# A nanobody interface with an HNH endonuclease domain-containing protein

The starting design is a 120-residue nanobody that rests all three CDR loops on a largely helical surface of its target, an HNH endonuclease domain-containing protein, possibly represented here by just one domain. All structures and binding effects described here are model predictions, not experimental findings.

Target sequence: MALLKQCSYRGCRKILRDNVKFCDYHQARFELEEKERYKEYQDRRLKDKEKKKQQQFYNSDSWKRVREAVVSDYLGIDIYEYYTTGRIVQGETVHHIIELKDNWSCRLDINNLIYLTERNHRKIHAIYDKSNKDKRIMQDKLFKIINKFQNDFII

Starting nanobody sequence: DVQLVESGGGLVQPGGSLRLSCAASGDISRFPSVGWYRQAPGKQRELVATIYSLGNTKYADSVKGRFTISRDNAKNTVYLQMNSLRPEDTAVYYCNAERMSDDGDEIHYWGQGTLVTVSS

Co-folded model of the target and the binder:
Amino acid sequence: MALLKQCSYRGCRKILRDNVKFCDYHQARFELEEKERYKEYQDRRLKDKEKKKQQQFYNSDSWKRVREAVVSDYLGIDIYEYYTTGRIVQGETVHHIIELKDNWSCRLDINNLIYLTERNHRKIHAIYDKSNKDKRIMQDKLFKIINKFQNDFII
Amino acid sequence: DVQLVESGGGLVQPGGSLRLSCAASGDISRFPSVGWYRQAPGKQRELVATIYSLGNTKYADSVKGRFTISRDNAKNTVYLQMNSLRPEDTAVYYCNAERMSDDGDEIHYWGQGTLVTVSS
């Protein structure tokens, strides 16, 4: 004689006969909830792994050498500011036009790198965060700026 | 926006000199590059000389050593000193100021032009 027991889902009162934990409805719901929980765990784990990979890259000798070359190539100035306002201001950070998370192979490509003030760096990231369309448009502008600087200052 | 007005054009004999001036209505130092272009009859407009706000200059090969571009920020004026003029320098000379829009497009501001004729 099998023991009768209630569905273990909170608030469910359905009586079960086959030594199962949930009724058919709540078994399906539990399975869906487990898939969602596992997906969230996997997403968090991938984010942490990505952050560590980027941290190691920014500490690398390869990055430090490329960063110095980029700063020298742009004469130490923010060329986005130069072309948009005419102001000559010292840059502070090297920006990856195509972000590391979107294409790792371009991480050391000098043609993917632009020297910016922190203010312009934050402004550009805010535009990237608005939408994928705004991001692509801004990336195209930054590539145009790089190409124009190379043409104006034939090196 | 800036308005550019050229002056100093005229008729000159081969080997002579002229100085072109470009007066700007606004702060010329706020433009990444300012320069001179020229267009001879039946030809495309071509770059003659550029001065960058960073201070460096660039010249077309045909005018190197003969032409000198300079800038006076206090007067908002760009100059083109043209020496050892040749008949092939005959053209309408245009002042140009260039910047980039927020969209990354090149924006050019042009003067009306001044005619330089080099002839016997």

Numbering runs sequentially along each chain and follows no antibody scheme. In CDR1, Pro32 lies against target Tyr82 and Tyr83, while Arg30 hydrogen-bonds to the backbone of target Thr85, close to the like-charged Arg87. In CDR2, Tyr52, Leu54 and Asn56 gather around target Phe153. CDR3 sets Met100 against target Tyr83 and Ile145, and pairs its acidic residues with target Lys141, Lys144 and Lys148.

Each mutant is built on, and compared with, the current lead, meaning the best design up to that point.

## CDR3 and the target's lysine-rich helices

D102E lengthens an acidic CDR3 residue whose backbone hydrogen-bonds to target Lys141. In summary, the mutation has no clear effect on predicted binding. Glu102 forms a salt bridge with target Lys123 in place of that bond, apparently an even trade. The starting design remains the lead.

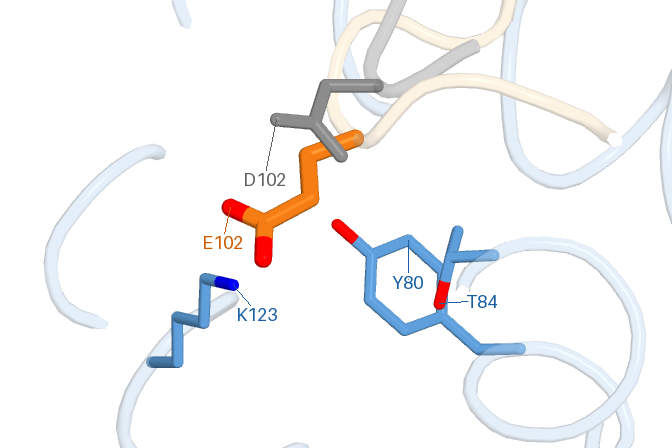
D102E near target Tyr80, Thr84 and Lys123, with the old side chain in gray, the new one in orange and target residues in blue. These views use one predicted model apiece and draw its polar contacts as dashes; the discussion ignores those that don't recur across predictions.

E98F puts an aromatic ring in place of a CDR3 glutamate that pairs with target Lys148. The predicted grip of this mutant on the target tightens. Phe98 lies against target Tyr83 and Lys148, and binder Glu106 also loses its salt bridge to that lysine. Covering a tyrosine ring and the lysine's hydrocarbon stem is probably worth more than ion pairs that compete with water. E98F is carried forward.

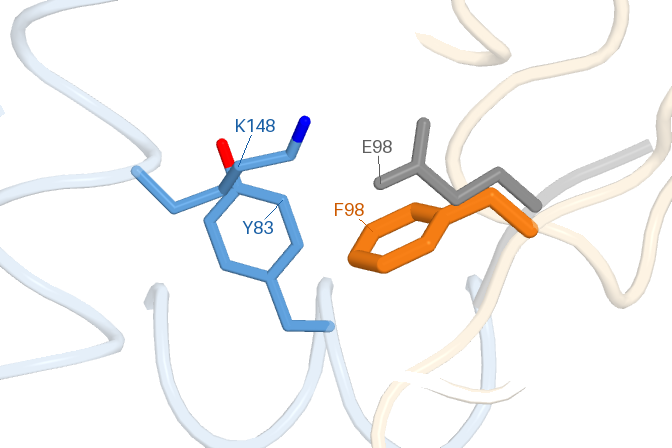
E98F beside target Tyr83 and Lys148.

M100L alters the CDR3 residue that contacts target Tyr83 and Ile145 and shares a main-chain hydrogen bond with Tyr83. Provided M100L is present, the binder's hold is expected to tighten. Leu100 keeps these interactions and adds target Thr84. Elsewhere, binder Ser53, Asn56 and Asp102 gain hydrogen bonds to target Gly86, Asp152 and Lys123, respectively. The less flexible leucine may seat the binder more snugly, and it joins the lead.

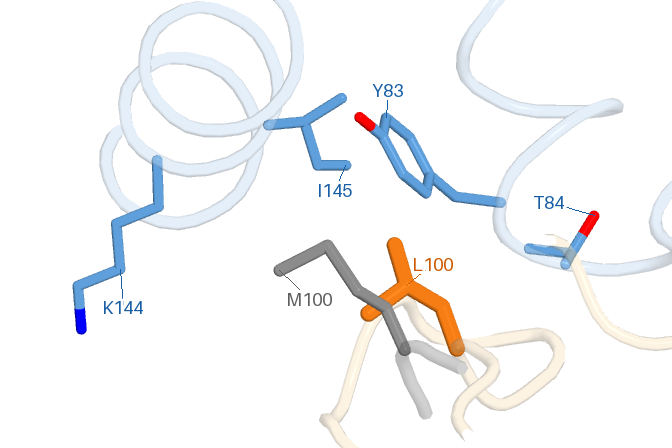
M100L among target Tyr83, Thr84, Lys144 and Ile145.

## CDR1 and CDR3 around target Tyr82 and Tyr83

P32A removes a CDR1 proline that touches both target tyrosines and hydrogen-bonds through its backbone to Tyr82. In this mutant, the modelled hold on the target is stronger. Ala32 makes the same contacts, while binder Ser53 gives up its bond to target Gly86 and settles against Tyr82, and binder Arg30 again lies near target Arg87. These shifts do not clearly explain the gain, though losing the proline ring may let the loop relax. P32A is retained.

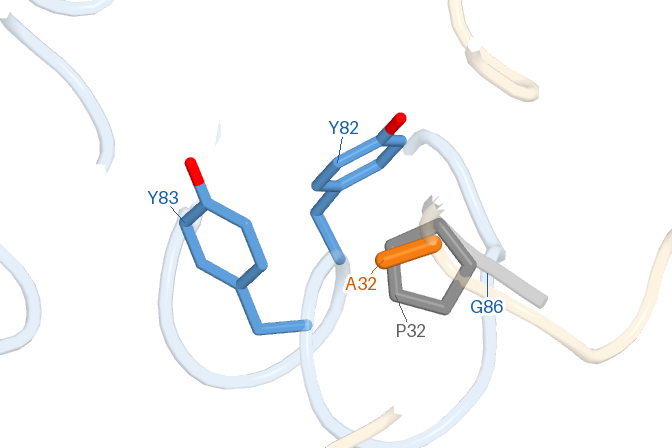
P32A with target Tyr82, Tyr83 and Gly86.

F98G strips away the CDR3 ring that covers target Tyr83 and Lys148. What happens to predicted binding is that it drops steeply. Gly98 makes no lasting contact with the target, and relief of the like-charge approach between binder Arg30 and target Arg87 does not compensate. Lost packing is the likely cause, perhaps compounded by a floppier loop. The current lead keeps Phe98.

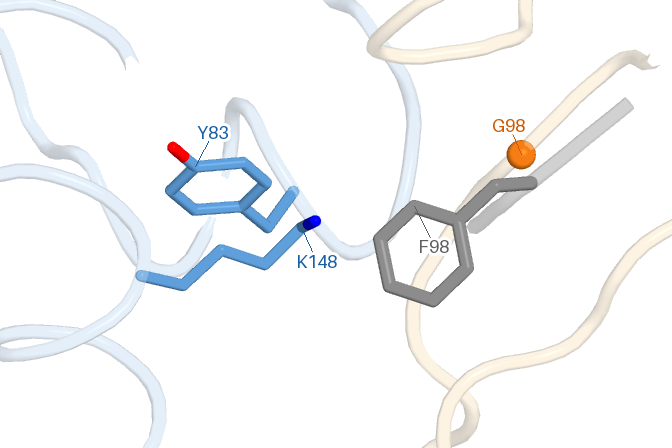
F98G next to target Tyr83 and Lys148.

S29P changes a CDR1 serine that only grazes target Thr85 and Gly86. For this mutation, the direction of predicted binding is sharply downward. Pro29 has no persistent partner. Binder Arg30 now rests on target Thr85 and Ser53 bonds to target Gly86, while Asn56 loses its bond to target Asp152. Such small changes hardly account for the loss, so proline's backbone restriction may be distorting CDR1. Ser29 stays.

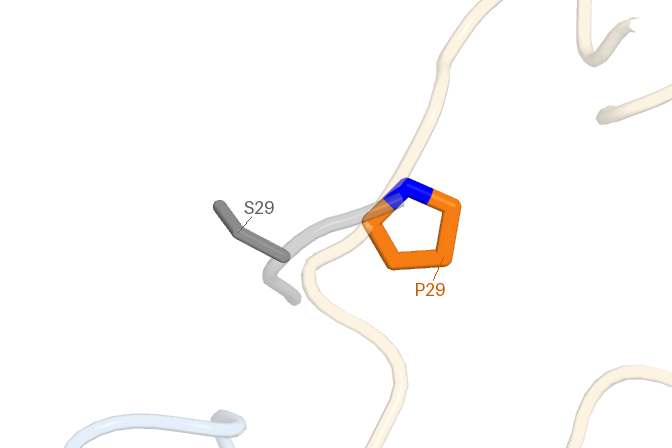
S29P, with the old binder laid onto the new pose and no target residue close enough to be drawn.

## The aromatic patch from target Tyr82 to Phe153

Y52A truncates a CDR2 tyrosine that lies against target Asp152 and Phe153 and hydrogen-bonds to Asp152. The computed grip of the mutant loosens greatly. Ala52 scarcely reaches target Tyr82 and Phe153, and binder Asn56 and Lys58 lose contacts with Asp152, although Arg30 and Ser53 gain bonds to target Gly86. The ring seems to support this whole side of CDR2, and the mutation is dropped.

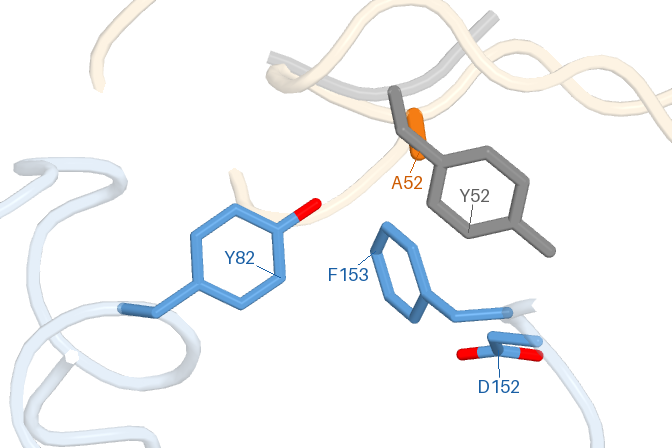
Y52A with target Tyr82, Asp152 and Phe153.

A32E introduces a longer, charged side chain where CDR1 meets target Tyr82 and Tyr83 and bonds to Tyr82 through its backbone. With A32E present, the binder's hold is predicted to loosen severely. The mutant cannot be placed reliably on the target, so its contacts are unknown. A site that accepts compact proline and alanine plausibly lacks the room or the water to accommodate a carboxylate. Ala32 is kept.

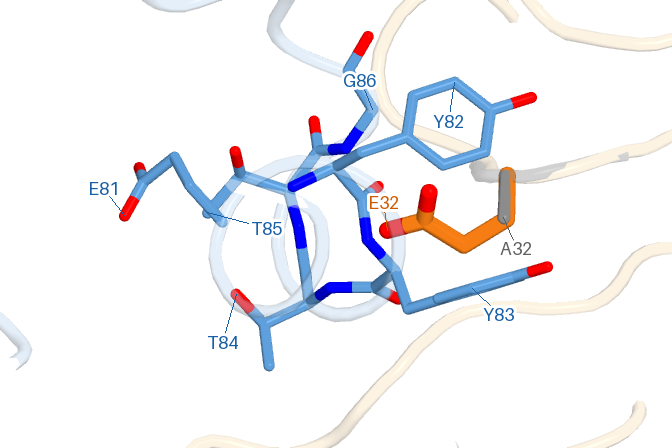
The A32E mutant laid onto the earlier design's pose, beside target residues Glu81 through Gly86.

Y52N and G104V are made together. The first replaces the CDR2 ring that contacts target Asp152 and Phe153, and the second enlarges a CDR3 glycine that just brushes target Tyr80 and Lys141. In the double mutant, the modelled hold is much weaker. Val104 reaches target Tyr80, Met138, Lys141 and Ile145, but Asn52 makes only glancing contact with Tyr82 and Phe153. Binder Ser53 and Leu54 lose packing on target Tyr82, though Lys58 gains a salt bridge to target Asp152. Given Y52A, the missing ring is the likelier cause, but the two effects are not separated. Neither mutation is kept.

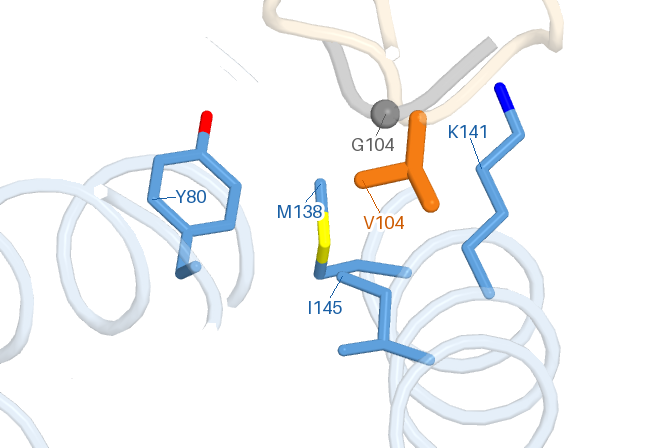
G104V among target Tyr80, Met138, Lys141 and Ile145.

Y52R places a positive charge where the binder's tyrosine meets target Asp152 and Phe153. Predicted binding goes down by a wide margin. Arg52 forms a salt bridge with Asp152 but no longer covers Phe153, and binder Lys58 loses its bond to target Asn151 and its packing on Asp152. Length and complementary charge appear to be poor substitutes for an aromatic ring here, and the lead is unchanged.

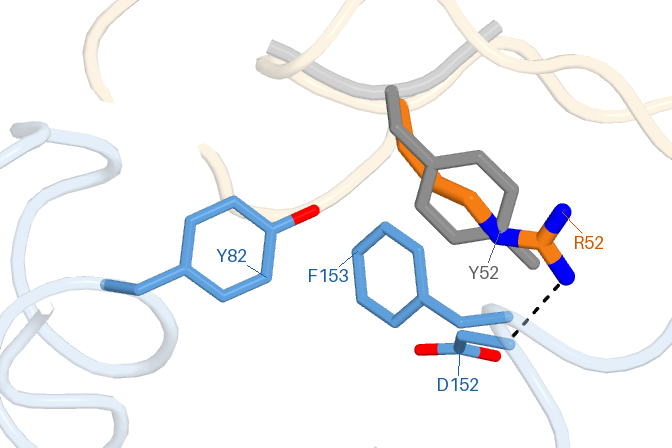
Y52R with target Tyr82, Asp152 and Phe153.

Y52F removes only the hydroxyl from the same CDR2 tyrosine, which hydrogen-bonds to target Asp152. In short, predicted binding moves in neither direction. Phe52 lacks the bond but still lies against target Asp152 and Phe153, suggesting that the ring supplies most of this position's value. The current lead retains Tyr52.

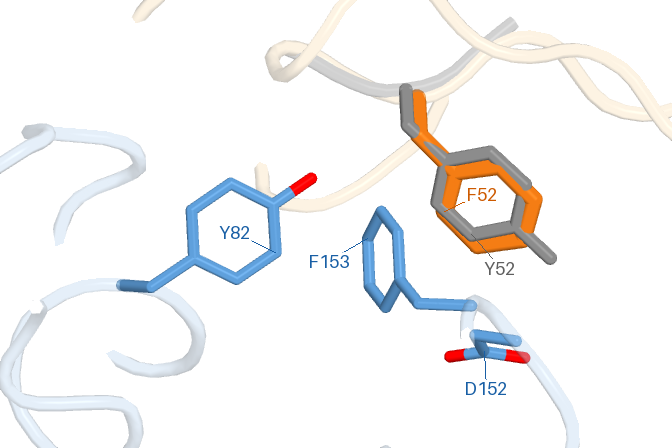
Y52F beside target Tyr82, Asp152 and Phe153.

## CDR3 near target Ile145 and CDR2 near target Phe153

L100N substitutes a polar amide for the similarly sized CDR3 leucine that contacts target Tyr83, Thr84 and Ile145 and bonds to the Tyr83 main chain. The mutant's predicted grip loosens drastically. No dependable binding arrangement emerges, so new contacts cannot be assigned. Since methionine and leucine both fit, the likely problem is the cost of burying an amide against a nonpolar surface. Leu100 stays.

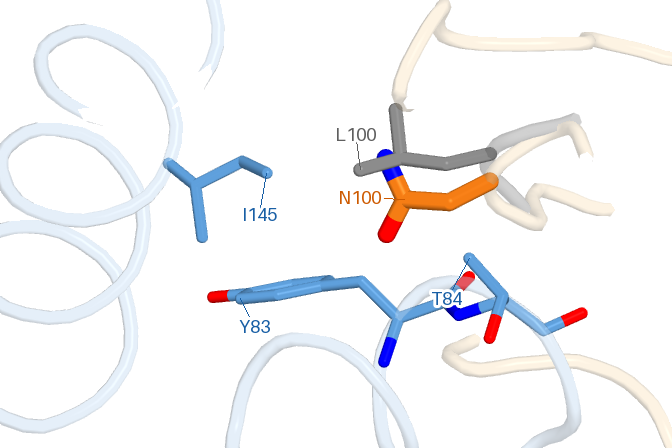
The L100N mutant laid onto the earlier design's pose, with target Tyr83, Thr84 and Ile145.

N56V and G104L are made together. In CDR2, Asn56 touches target Phe153 and bonds to the Asp152 backbone, while in CDR3, Gly104 lies at the fringe of target Tyr80 and Lys141. Provided both mutations are present, the hold is expected to tighten. Leu104 nestles among target Tyr80, Met138, Lys141, Leu142 and Ile145, and binder Leu100 loses contact with target Thr84. Val56 stays against Phe153, and binder Lys58 takes over bonding to the Asp152 backbone. Filling the mostly hydrophobic site at position 104 is a plausible explanation, but neither mutation is tested alone. Both enter the current lead.

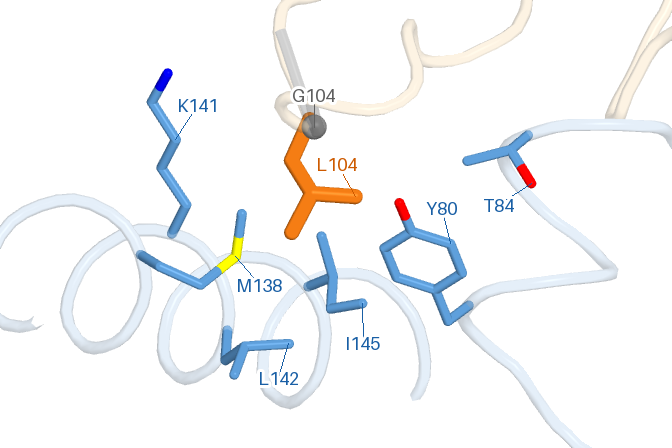
G104L among target Tyr80, Thr84, Met138, Lys141, Leu142 and Ile145.

D105W installs a bulky ring in place of a CDR3 aspartate that now pairs with target Lys141. In this mutant, the computed hold is essentially unchanged. Trp105 leans on the same lysine, binder Asp103 loses its backbone bond to it, and Arg30 is no longer close to target Arg87. The new packing may simply offset the lost polar contacts. Asp105 is retained.

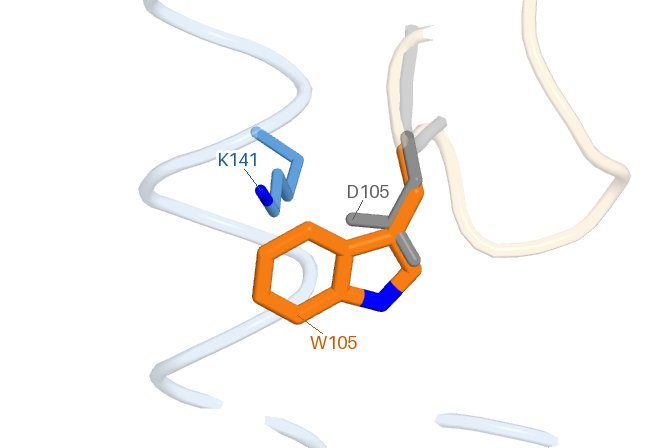
D105W next to target Lys141.

L54M alters a CDR2 leucine that sits among target Ile77, Tyr82, Ile88 and Phe153, with a backbone hydrogen bond to Tyr82. Predicted binding stays put. Met54 contacts the same residues without that bond, while binder Ser53 gains packing and a hydrogen bond at target Gly86. This hydrophobic pocket seems to accept either side chain, and Leu54 remains.

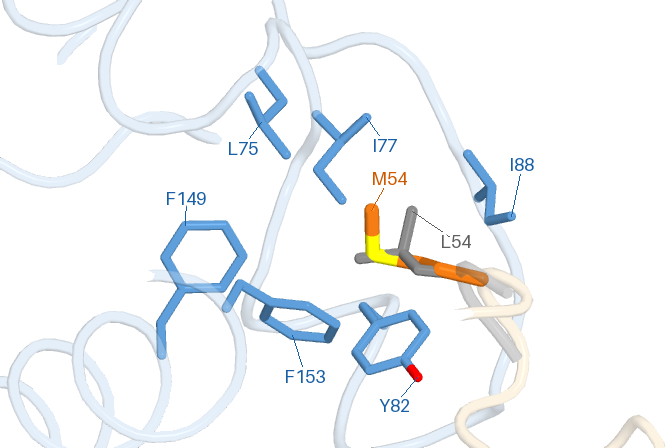
L54M among target Leu75, Ile77, Tyr82, Ile88, Phe149 and Phe153.

Y52F is now made in the lead carrying Val56 and Leu104, where Tyr52 still touches target Asp152 and Phe153 and bonds to Asp152. The summary for predicted binding is no appreciable change. Phe52 preserves the packing without the hydrogen bond, again implying that the hydroxyl is dispensable. The lead keeps Tyr52.

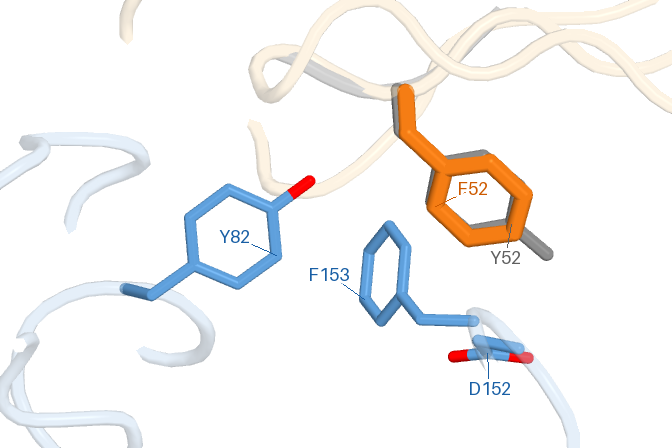
Y52F in the Val56 and Leu104 background, with target Tyr82, Asp152 and Phe153.

## The assembled interface

The best design carries P32A, N56V, E98F, M100L and G104L. It is predicted to bind far better than the starting design, and its interface is modelled with confidence.

Final nanobody sequence: DVQLVESGGGLVQPGGSLRLSCAASGDISRFASVGWYRQAPGKQRELVATIYSLGVTKYADSVKGRFTISRDNAKNTVYLQMNSLRPEDTAVYYCNAFRLSDDLDEIHYWGQGTLVTVSS

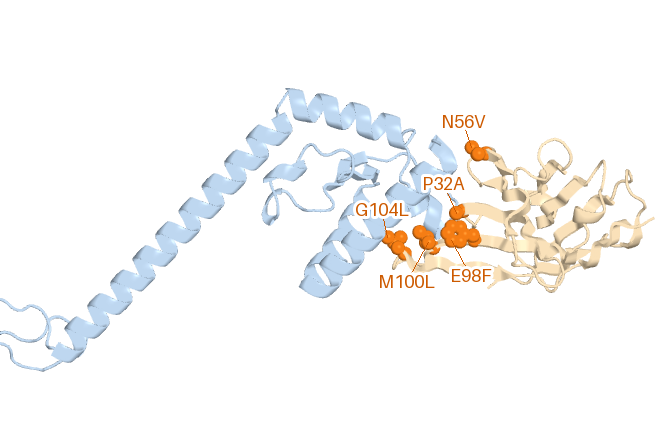
The whole final complex, with the target in pale blue, the binder in pale orange and side chains that differ from the start as orange spheres.

The predictions favor a binder that covers the target's aromatic and aliphatic surface. Around target Tyr82 and Tyr83, they prefer a small alanine at binder position 32, phenylalanine at 98 and leucine at 100. Target Asp152 and Phe153 call for an aromatic ring at 52, either tyrosine or phenylalanine, and the neighboring pocket takes leucine or methionine at 54. Valine at 56 and leucine at 104 are favored as a pair, the latter filling the site between target Tyr80 and Ile145.

Salt bridges appear less decisive, since gaining one at 102 or giving one up at 105 leaves predicted binding about level. The models argue against glutamate at 32, asparagine at 100, proline at 29, glycine at 98 and loss of the ring at 52, even in exchange for a complementary charge.